# Side-chain swaps in an antibody Fv against an HdeA/HdeB family protein

The target is an HdeA/HdeB family protein from unclassified Hyphomicrobiales: MNKVYVAAALALGLFAAGPASAQVVDMSTIKCEDFLKSSADDIGALLMWISGYYANEDDETTVDFGKMKENGIKIANYCKDNPTIGLLNATEKALGRDN

The starting Fv, numbered sequentially along each chain, is: VH: QVQLQESGPGLVKPSETLSLTCTVSGGSVNTAAYGWGWIRQPPGKGLEWIGSIYFAGFTDYNPSLKSRVTISVDTSKNQFSLKMNSMTAADTAVYYCARLDYVDPGPDHPITNVYFDYWGQGTLVTVSS VL: QSALTQPPSVSGAPGQRVAISCTGSSANIGDDYPVHWYQQLPRTAPKLLIYGNNKRPSGVPDRFSGSQSGTSASLVITGLQPEDEADYFCQSYDSSLDAWVFGTGTKVTVL

In silico complex, binder last:
């Protein structure tokens, strides 16, 4: 799996482009260093997706943007020290998930 | 190696809006790794935190100033900015921009453990007729 | 009414030890919010001196040290030198104010 294409797609604002039906991204291939250098819009989109991915399916119909800010800070600080770690792994470590 | 430099007017009339810009060099303002803050110091007095901006447009403002302060980022110029409305003589101060970082914000630690590791030189803003 | 109070001034001769207190409350230092210290040389911007109670950034001499106990913190300068003549500010988070707060400042005079 070549992670260079995922980083380039995010750096080019793939999430800010219109409908992305022709583009598929495997979120497990995104590295911490790619996250840290992403645009503000892409960081927001990634954190929104992460919030949904780790939500309990029975409990979560709301978005707490204050919590998303806190989680984003924790993830980003873990990523500063661990630039080659995958973003999802870093999320689990930074937020103390039992995965 | 990160350097910050404030720019803007040195004189503002009462009731008008202050607009200051901080230019960042040796690093990118467009990063999730750090935050960016404004602090002021009235002549001969102590330091007061005004507010900070983070990734994705998140901000924190000093509650005492929040109603008249806006901080924003321009990634194309590698800058962040301060607007402060309704200036009075009490707002006369040296205004600093600074980069902020966190002390080990792990799963069980609060994100409020912030320090300012690089500061601009400061710019004096005088509020006078 | 400052959340973090410091003595207005301290002085010492070259080579001596000076200590600067930063007195807080249960809303800040007493609730384990770490203390950071800044040095402000005359007519210059503040510079980070100590963070996380006791950590020195690269380039800060080891004669500067910080500690925290209870609701207070202390900055100690050993081997006082003329270039240490400056204002020193502590900083922490205050949960009652919901703000990052700086101490009242201490002028260090080298005799």
């Amino acid at each position: 799996m070549n992670k260079v294409y995922v980083a380039a797609a995010l750096a080019l604002g793939l999430f800010a482009a219109g409908p992305a039906s022709a583009q598929v991204v495997d979120m497990s291939t995104i590295k911490c260093e790619d996250f840290l250098k992403s645009s503000a819009d892409d960081i927001g989109a990634l954190l929104m997706w992460i919030s949904g991915y780790y939500a309990n399916e029975d409990d979560e119909t709301t978005v707490d943007f204050g919590k998303m800010k806190e989680n984003g800070i924790k993830i980003a600080n873990y990523c500063k020290d661990n630039p080659t770690i995958g973003l999802l792994n870093a999320t689990e470590k930074a937020l103390g998930r039992d995965n | 190696q990160v350097q910050l430099q404030e720019s803007g007017p040195g004189l503002v009339k009462p009731s008008e809006t202050l607009s200051l810009t901080c230019t960042v060099s040796g690093g990118s303002v467009n990063t999730a790794a750090y935050g960016w803050g404004w602090i002021r110091q009235p002549p001969g007095k102590g330091l007061e935190w005004i507010g900070s901006i983070y990734f994705a447009g998140f901000t924190d403002y000093n509650p005492s100033l929040k109603s008249r302060v806006t901080i924003s980022v321009d990634t194309s110029k590698n800058q962040f900015s301060l607007k402060m409305n309704s200036m009075t003589a009490a707002d006369t101060a040296v205004y600093y921009c600074a980069r902020l970082d966190y002390v080990d914000p792990g799963p069980d630690h609060p994100i409020t453990n912030v320090y300012f590791d690089y500061w601009g030189q400061g710019t004096l803003v005088t509020v006078s007729s | 009414q400052s959340a973090l109070t410091q003595p207005p001034s301290v002085s010492g001769a070259p080579g001596q030890r000076v200590a600067i207190s930063c007195t807080g409350s249960s809303a800040n230092i007493g609730d384990d919010y770490p203390v950071h210290w800044y040095q402000q040389l005359p007519r210059t911007a503040p510079k980070l001196l100590i963070y996380g109670n006791n950590k020195r950034p690269s380039g800060v001499p080891d004669r500067f040290s910080g500690s925290q106990s209870g609701t207070s913190a202390s900055l100690v300068i050993t081997g006082l030198q003329p270039e240490d003549e400056a204002d020193y500010f502590c900083q922490s988070y205050d949960s009652s104010l919901d703000a990052w707060v700086f101490g009242t400042g201490t002028k260090v005079t080298v005799l």

All structures and outcomes described here are predictions from a structural model, plausible but untested by experiment.

## CDR-H2 and CDR-H1

The first candidate carries heavy-chain p.Ala56Ser in CDR-H2, where the alanine grazes target Ala40 and Gly44. The swap is predicted to weaken binding, so the starting design remains the incumbent, the best design so far. The model cannot place the serine reliably. One possibility is that a hydroxyl beside this small nonpolar patch loses water without gaining a hydrogen-bond partner.

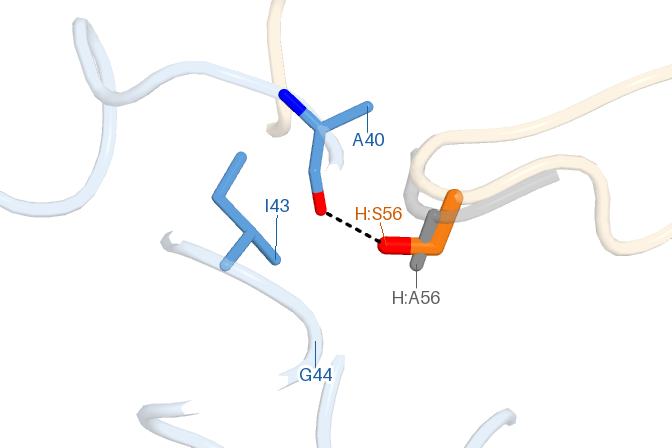
Heavy-chain p.Ala56Ser is shown with the old side chain in gray, the new one in orange, and target Ala40, Ile43 and Gly44 in blue. Throughout, dashed lines are the polar contacts of just the one model drawn; the text follows the consensus of the predictions, so the two can differ.

Heavy-chain p.Tyr34Ser replaces a CDR-H1 ring that rests against target Lys80. Predicted binding weakens, and the tyrosine stays. The serine makes no lasting contact, probably because it is too short to reach the lysine's hydrocarbon stem.

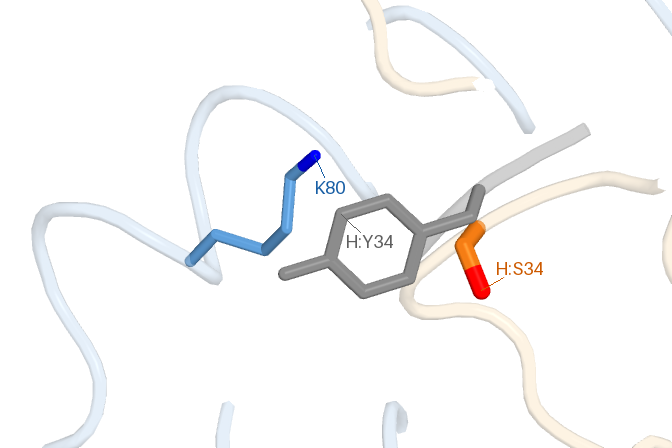
Heavy-chain p.Tyr34Ser appears beside target Lys80.

Heavy-chain p.Thr31Asp changes a CDR-H1 residue that only brushes target Leu36. Binding is predicted to stay about the same, and the incumbent stands. The aspartate touches Leu36 just as lightly, which suggests a tolerant edge position, although a few contacts elsewhere lapse, including the backbone hydrogen bond from heavy-chain Ala33 to target Lys80.

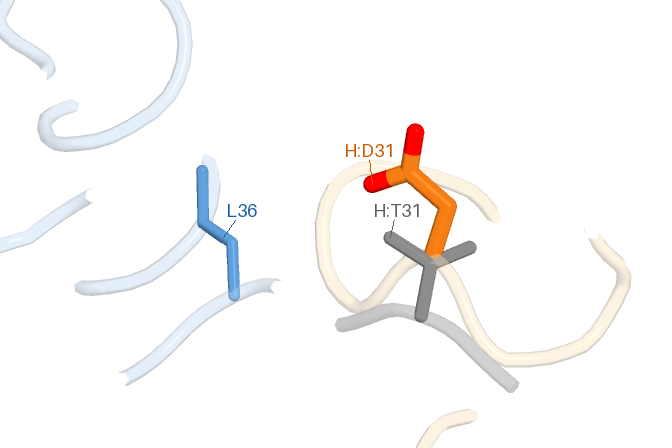
Heavy-chain p.Thr31Asp is drawn with target Leu36.

## The C-terminal side of CDR-H3

Heavy-chain p.Thr112Val alters a residue with no stable target contact. This swap is predicted to strengthen binding, and the candidate becomes the incumbent. The valine lies against target Ile73 and Lys74, and its backbone hydrogen-bonds to target Glu70. Valine has threonine's shape with a methyl in place of the hydroxyl, which likely lets the loop settle onto this nonpolar surface.

Other contacts shift too. Heavy-chain Asp104 gains a salt bridge to target Lys74 as heavy-chain Pro107 loses its backbone hydrogen bond there, and heavy-chain Thr31 gains a hydrogen bond to the backbone of target Leu36.

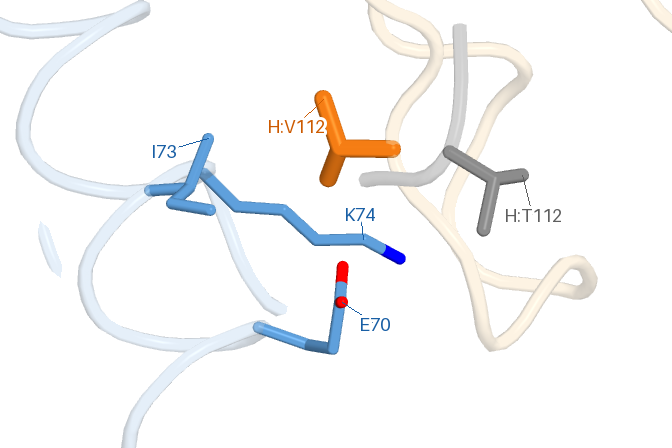
Heavy-chain p.Thr112Val is shown with target Glu70, Ile73 and Lys74, the old binder superimposed on the new pose.

Heavy-chain p.Pro110Leu replaces a proline in glancing contact with target Glu70. Predicted binding is essentially unchanged, and the swap is not kept. The leucine reaches target Lys67 and Glu70, but contact with flexible, charged side chains may offer little hydrophobic reward.

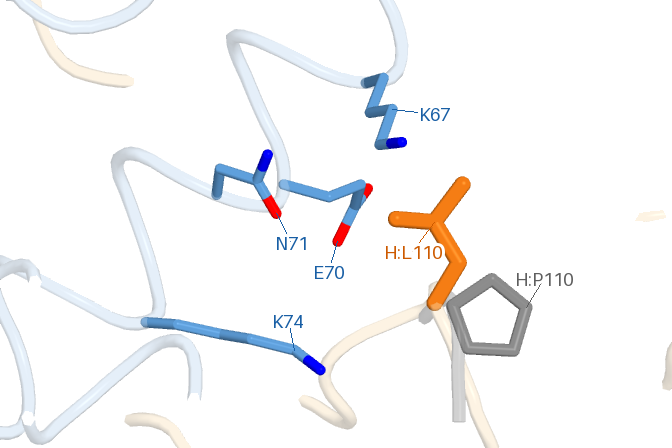
Heavy-chain p.Pro110Leu appears with target Lys67, Glu70, Asn71 and Lys74.

## Contacts across the heavy-chain loops

The next candidate combines heavy-chain p.Tyr54Met, p.Asp101Leu and p.Tyr102Leu. In the incumbent, Tyr54 lies against target Lys69 and Ile73, Asp101 forms a salt bridge with target Lys80, and Tyr102 covers target Ile73 and Asn77. Together the swaps are predicted to weaken binding greatly, and they are dropped. No dependable pose emerges. Removing a charge pair and two rings around Ile73 is a plausible cause, but their shares cannot be separated.

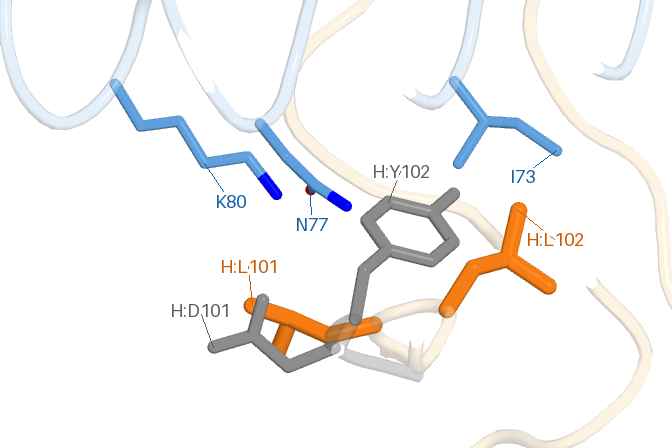
Heavy-chain p.Tyr102Leu and p.Asp101Leu are drawn with target Ile73, Asn77 and Lys80.

Heavy-chain p.Ala32Tyr, p.Asp101Glu and p.Pro107Val also come as a set. Ala32 sits against target Leu36, with a hydrogen bond joining their backbones; Asp101 pairs with target Lys80; and Pro107 skims target Lys74 and Leu95. The model predicts much weaker binding, so the incumbent stays. The complex is too uncertain to yield new contacts. A tyrosine may be too bulky where the backbones approach so closely, though that swap is not tested alone.

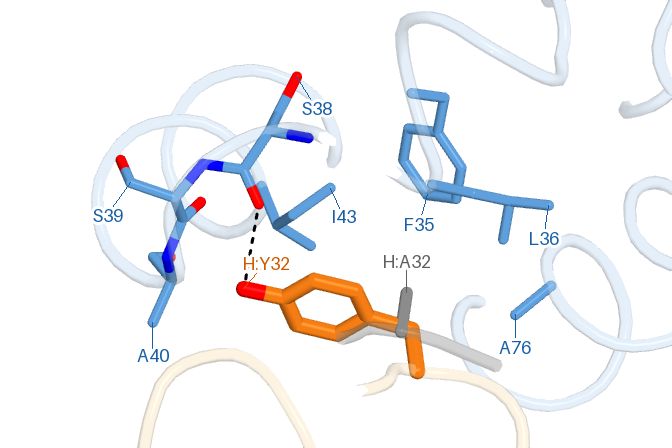
Heavy-chain p.Ala32Tyr is shown among target residues including Phe35, Leu36, Ile43 and Ala76.

Another candidate joins heavy-chain p.Ala32Tyr and p.Asp101Glu with p.Tyr34His. Ala32 contacts target Leu36, while Tyr34 and Asp101 meet target Lys80, lightly and by a salt bridge respectively. Binding is again predicted to weaken sharply, and nothing is retained. This candidate also lacks a trustworthy pose. The two shared swaps fall under suspicion, but neither is isolated.

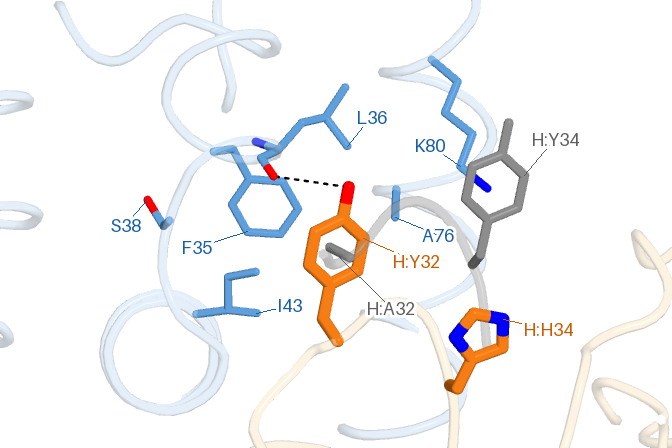
Heavy-chain p.Ala32Tyr and p.Tyr34His appear with target residues including Phe35, Leu36, Ala76 and Lys80.

Heavy-chain p.Phe55Trp, p.Phe58Ser and p.Tyr102Thr change three aromatic residues. Phe55 contacts target Ile43, Leu47, Gly72 and Ile73; Phe58 contacts target Phe65, Met68 and Lys69; and Tyr102 contacts target Ile73 and Asn77. A large weakening of binding is predicted, leaving the incumbent in place. Without a reliable pose, any explanation is tentative: tryptophan may crowd its site, while serine and threonine offer much less nonpolar surface than the rings.

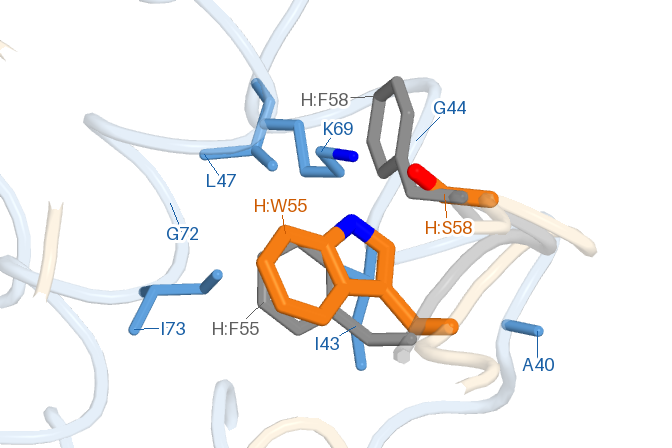
Heavy-chain p.Phe55Trp and p.Phe58Ser are drawn with target residues including Ile43, Leu47, Lys69 and Ile73.

Within CDR-H3, heavy-chain p.Asp101Glu, p.Asp104Glu and p.Pro107Gln are made together. The aspartates form salt bridges with target Lys80 and Lys74 respectively, and the proline grazes target Lys74 and Leu95. The combination is predicted to weaken binding and is set aside.

Heavy-chain Glu101 keeps the Lys80 bridge, so glutamate there need not disrupt the pose. Heavy-chain Glu104, however, loses Lys74 and sits near the like-charged target Asp81. Heavy-chain Gln107 only brushes target Gly96, and heavy-chain Gly106 loses its backbone hydrogen bond to Lys74. The disturbed network around Lys74 is a likely cause, though no single swap can be blamed.

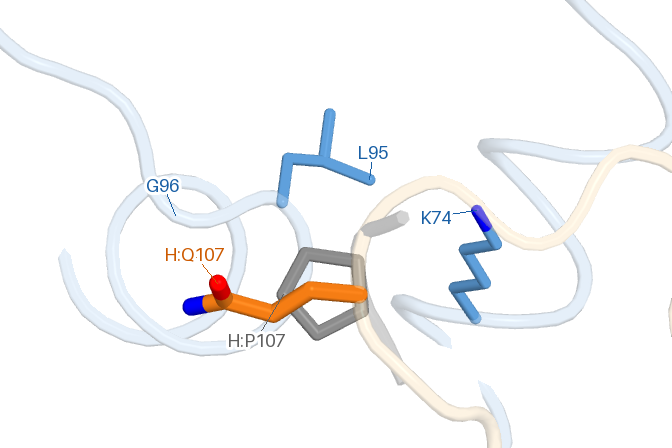
Heavy-chain p.Pro107Gln is shown with target Lys74, Leu95 and Gly96.

## CDR-H3, CDR-H2 and neighboring loops

Heavy-chain p.Ile111Val shortens a CDR-H3 side chain that leans on target Glu70. The prediction is for little change in binding, and the incumbent keeps its isoleucine. The valine scarcely reaches Glu70, suggesting that this contact contributes little.

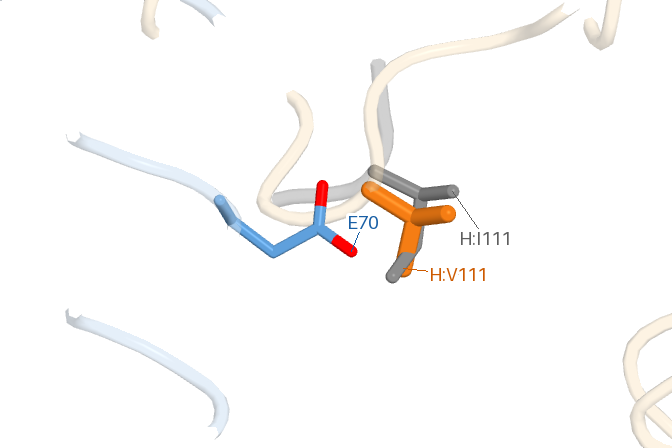
Heavy-chain p.Ile111Val appears beside target Glu70.

Heavy-chain p.Ile111Val returns alongside heavy-chain p.Phe55Leu and light-chain p.Trp100Leu. Ile111 touches target Glu70, Phe55 covers target Ile43, Leu47, Gly72 and Ile73, and the CDR-L3 tryptophan has no persistent target contact. This candidate is predicted to strengthen binding, and all three swaps pass into the new incumbent.

Heavy-chain Leu55 retains target Gly72 and Ile73, and heavy-chain Ala56 now meets target Ala40. Light-chain Leu100 makes no stable contact, and heavy-chain Val111 only grazes Glu70. Heavy-chain Phe58 loses target Phe65, and heavy-chain Thr31 loses its hydrogen bond. Because p.Ile111Val alone is neutral, the gain probably involves one or both of the other swaps, but the contacts do not clearly explain it.

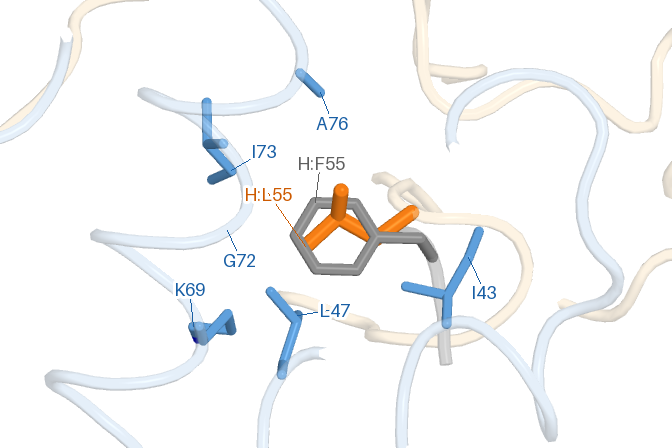
Heavy-chain p.Phe55Leu is drawn with target residues including Ile43, Leu47, Gly72 and Ile73.

Heavy-chain p.Tyr102Ser removes the ring lying across target Ile73 and Asn77. Weaker binding is predicted, and the tyrosine is kept. The serine hydrogen-bonds to Asn77, and heavy-chain Thr31 regains its bond to target Leu36, but these polar contacts apparently do not repay the lost packing.

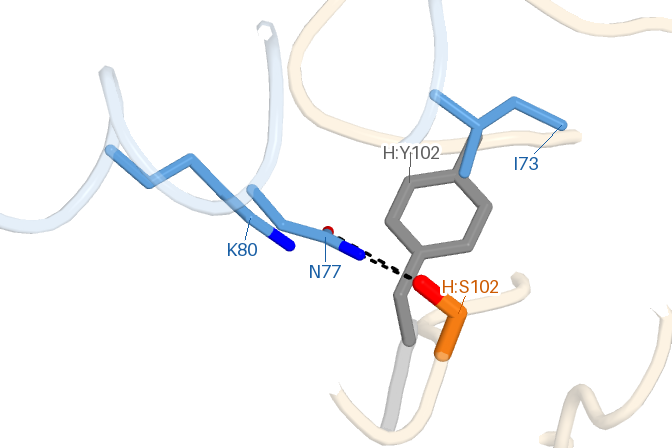
Heavy-chain p.Tyr102Ser is shown with target Ile73, Asn77 and Lys80.

Heavy-chain p.Ala33Gly, p.Phe58Leu and p.Asp60Glu span CDR-H1 and CDR-H2. Ala33 touches target Lys80 and hydrogen-bonds to it through the backbone, while Phe58 rests on target Lys69 and Asp60 forms a salt bridge with it. The set is predicted to weaken binding and is not adopted.

The glycine keeps the hydrogen bond but loses the packing. The leucine and glutamate both engage Lys69, with the bridge intact, while heavy-chain Tyr54 loses target Ile73. Reduced packing or a more flexible CDR-H1 could be responsible, but the swaps cannot be judged individually.

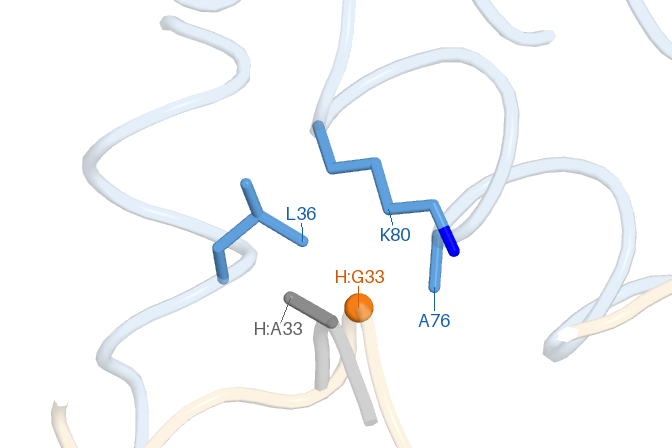
Heavy-chain p.Ala33Gly appears with target Leu36, Ala76 and Lys80.

Heavy-chain p.Val112Thr restores the starting residue where valine contacts target Ile73 and Lys74 and makes a backbone hydrogen bond to target Glu70. The reversal is predicted to weaken binding, so valine stays. Threonine again holds no stable contact, and heavy-chain Pro107 recovers its backbone bond to Lys74. The agreement between forward and reverse swaps supports a preference for a nonpolar side chain here.

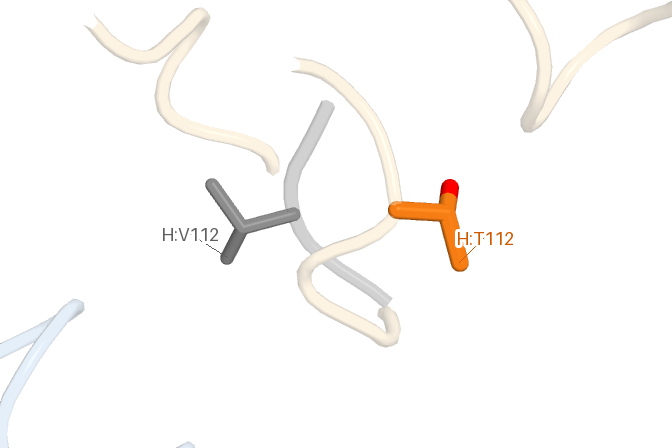
Heavy-chain p.Val112Thr is shown with the old binder superimposed on the new pose and no target residue near enough to draw.

Heavy-chain p.Leu100Ile changes a residue at the start of CDR-H3 that has no consistent contact with the target. The model predicts stronger binding, making this candidate the incumbent. The isoleucine has no stable contact either. Heavy-chain Phe58 regains target Phe65, heavy-chain Asp60 presses against target Lys69 while nearing the like-charged target Glu70, and heavy-chain Ala56 loses target Ala40. The effect is presumably indirect, perhaps because the β-branched side chain adjusts how the loops sit.

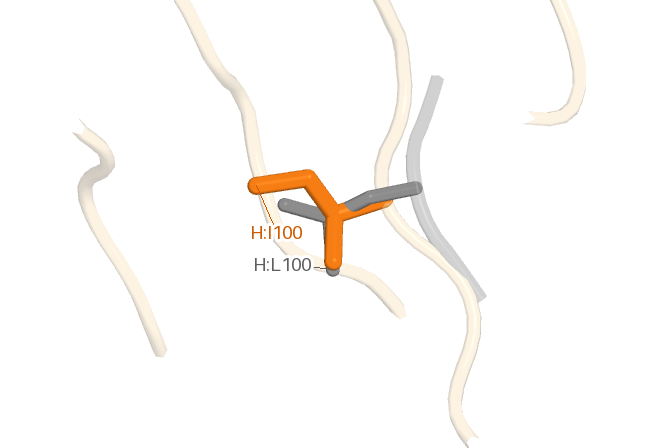
Heavy-chain p.Leu100Ile is shown with no target residue near enough to draw.

Heavy-chain p.Phe58Val replaces the CDR-H2 ring that spans target Phe65, Met68 and Lys69. This single swap is predicted to weaken binding greatly, and the phenylalanine remains. Valine reaches only Lys69, and heavy-chain Asp60 no longer presses against that lysine. The hydrophobic patch formed by Phe65 and Met68 appears to need a longer, broader side chain.

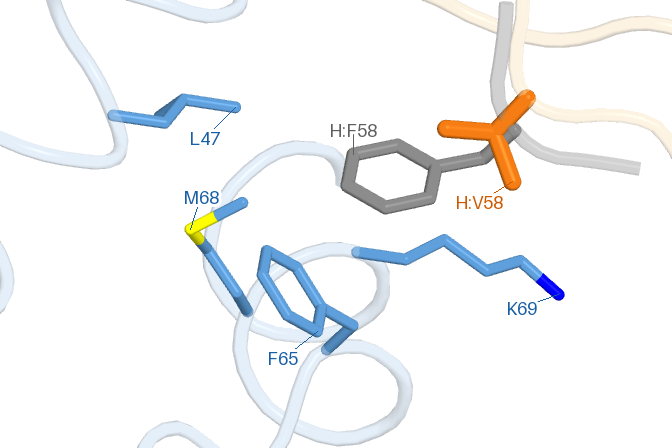
Heavy-chain p.Phe58Val is drawn with target Leu47, Phe65, Met68 and Lys69.

## The whole interface

The best design carries heavy-chain p.Phe55Leu, p.Leu100Ile, p.Ile111Val and p.Thr112Val, with light-chain p.Trp100Leu. Its interface is modelled with confidence, and it is predicted to bind far more strongly than the starting Fv.

Its sequence is: VH: QVQLQESGPGLVKPSETLSLTCTVSGGSVNTAAYGWGWIRQPPGKGLEWIGSIYLAGFTDYNPSLKSRVTISVDTSKNQFSLKMNSMTAADTAVYYCARIDYVDPGPDHPVVNVYFDYWGQGTLVTVSS VL: QSALTQPPSVSGAPGQRVAISCTGSSANIGDDYPVHWYQQLPRTAPKLLIYGNNKRPSGVPDRFSGSQSGTSASLVITGLQPEDEADYFCQSYDSSLDALVFGTGTKVTVL

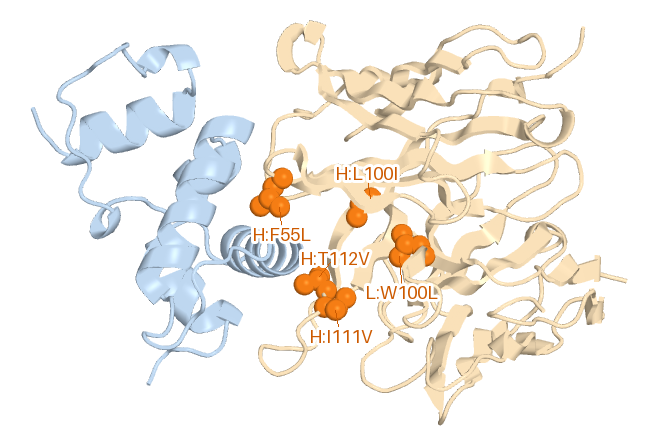
The final complex is shown with the target in pale blue, the binder in pale orange and the side chains that differ from the start as orange spheres.

The predictions favor nonpolar coverage of the target's helical face, supplied by the heavy chain. Single swaps support aromatic rings at heavy-chain Phe58 (on target Phe65, Met68 and Lys69), Tyr102 (on target Ile73 and Asn77) and Tyr34 (on target Lys80), along with nonpolar Val112 (on target Ile73 and Lys74). Leucine suffices at heavy-chain position 55, where it reaches target Ile43, Leu47, Gly72 and Ile73 in the final model. Isoleucine is preferred to leucine at heavy-chain position 100, despite making no direct contact.

Around this core, the favored design pairs heavy-chain Asp60, Asp104 and Asp101 with target Lys69, Lys74 and Lys80 respectively. It also keeps alanines at heavy-chain positions 32, 33 and 56, against target Leu36, Lys80 and Ile43. Apart from position 56, the evidence for these choices comes from contacts and combined swaps.

The predictions argue against trading the three supported rings for small side chains, and against hydroxyls at heavy-chain positions 56 and 112. More tentatively, they disfavor bulk at heavy-chain position 32 and a longer acid at 104. The single swaps at heavy-chain positions 31, 110 and 111 make little predicted difference.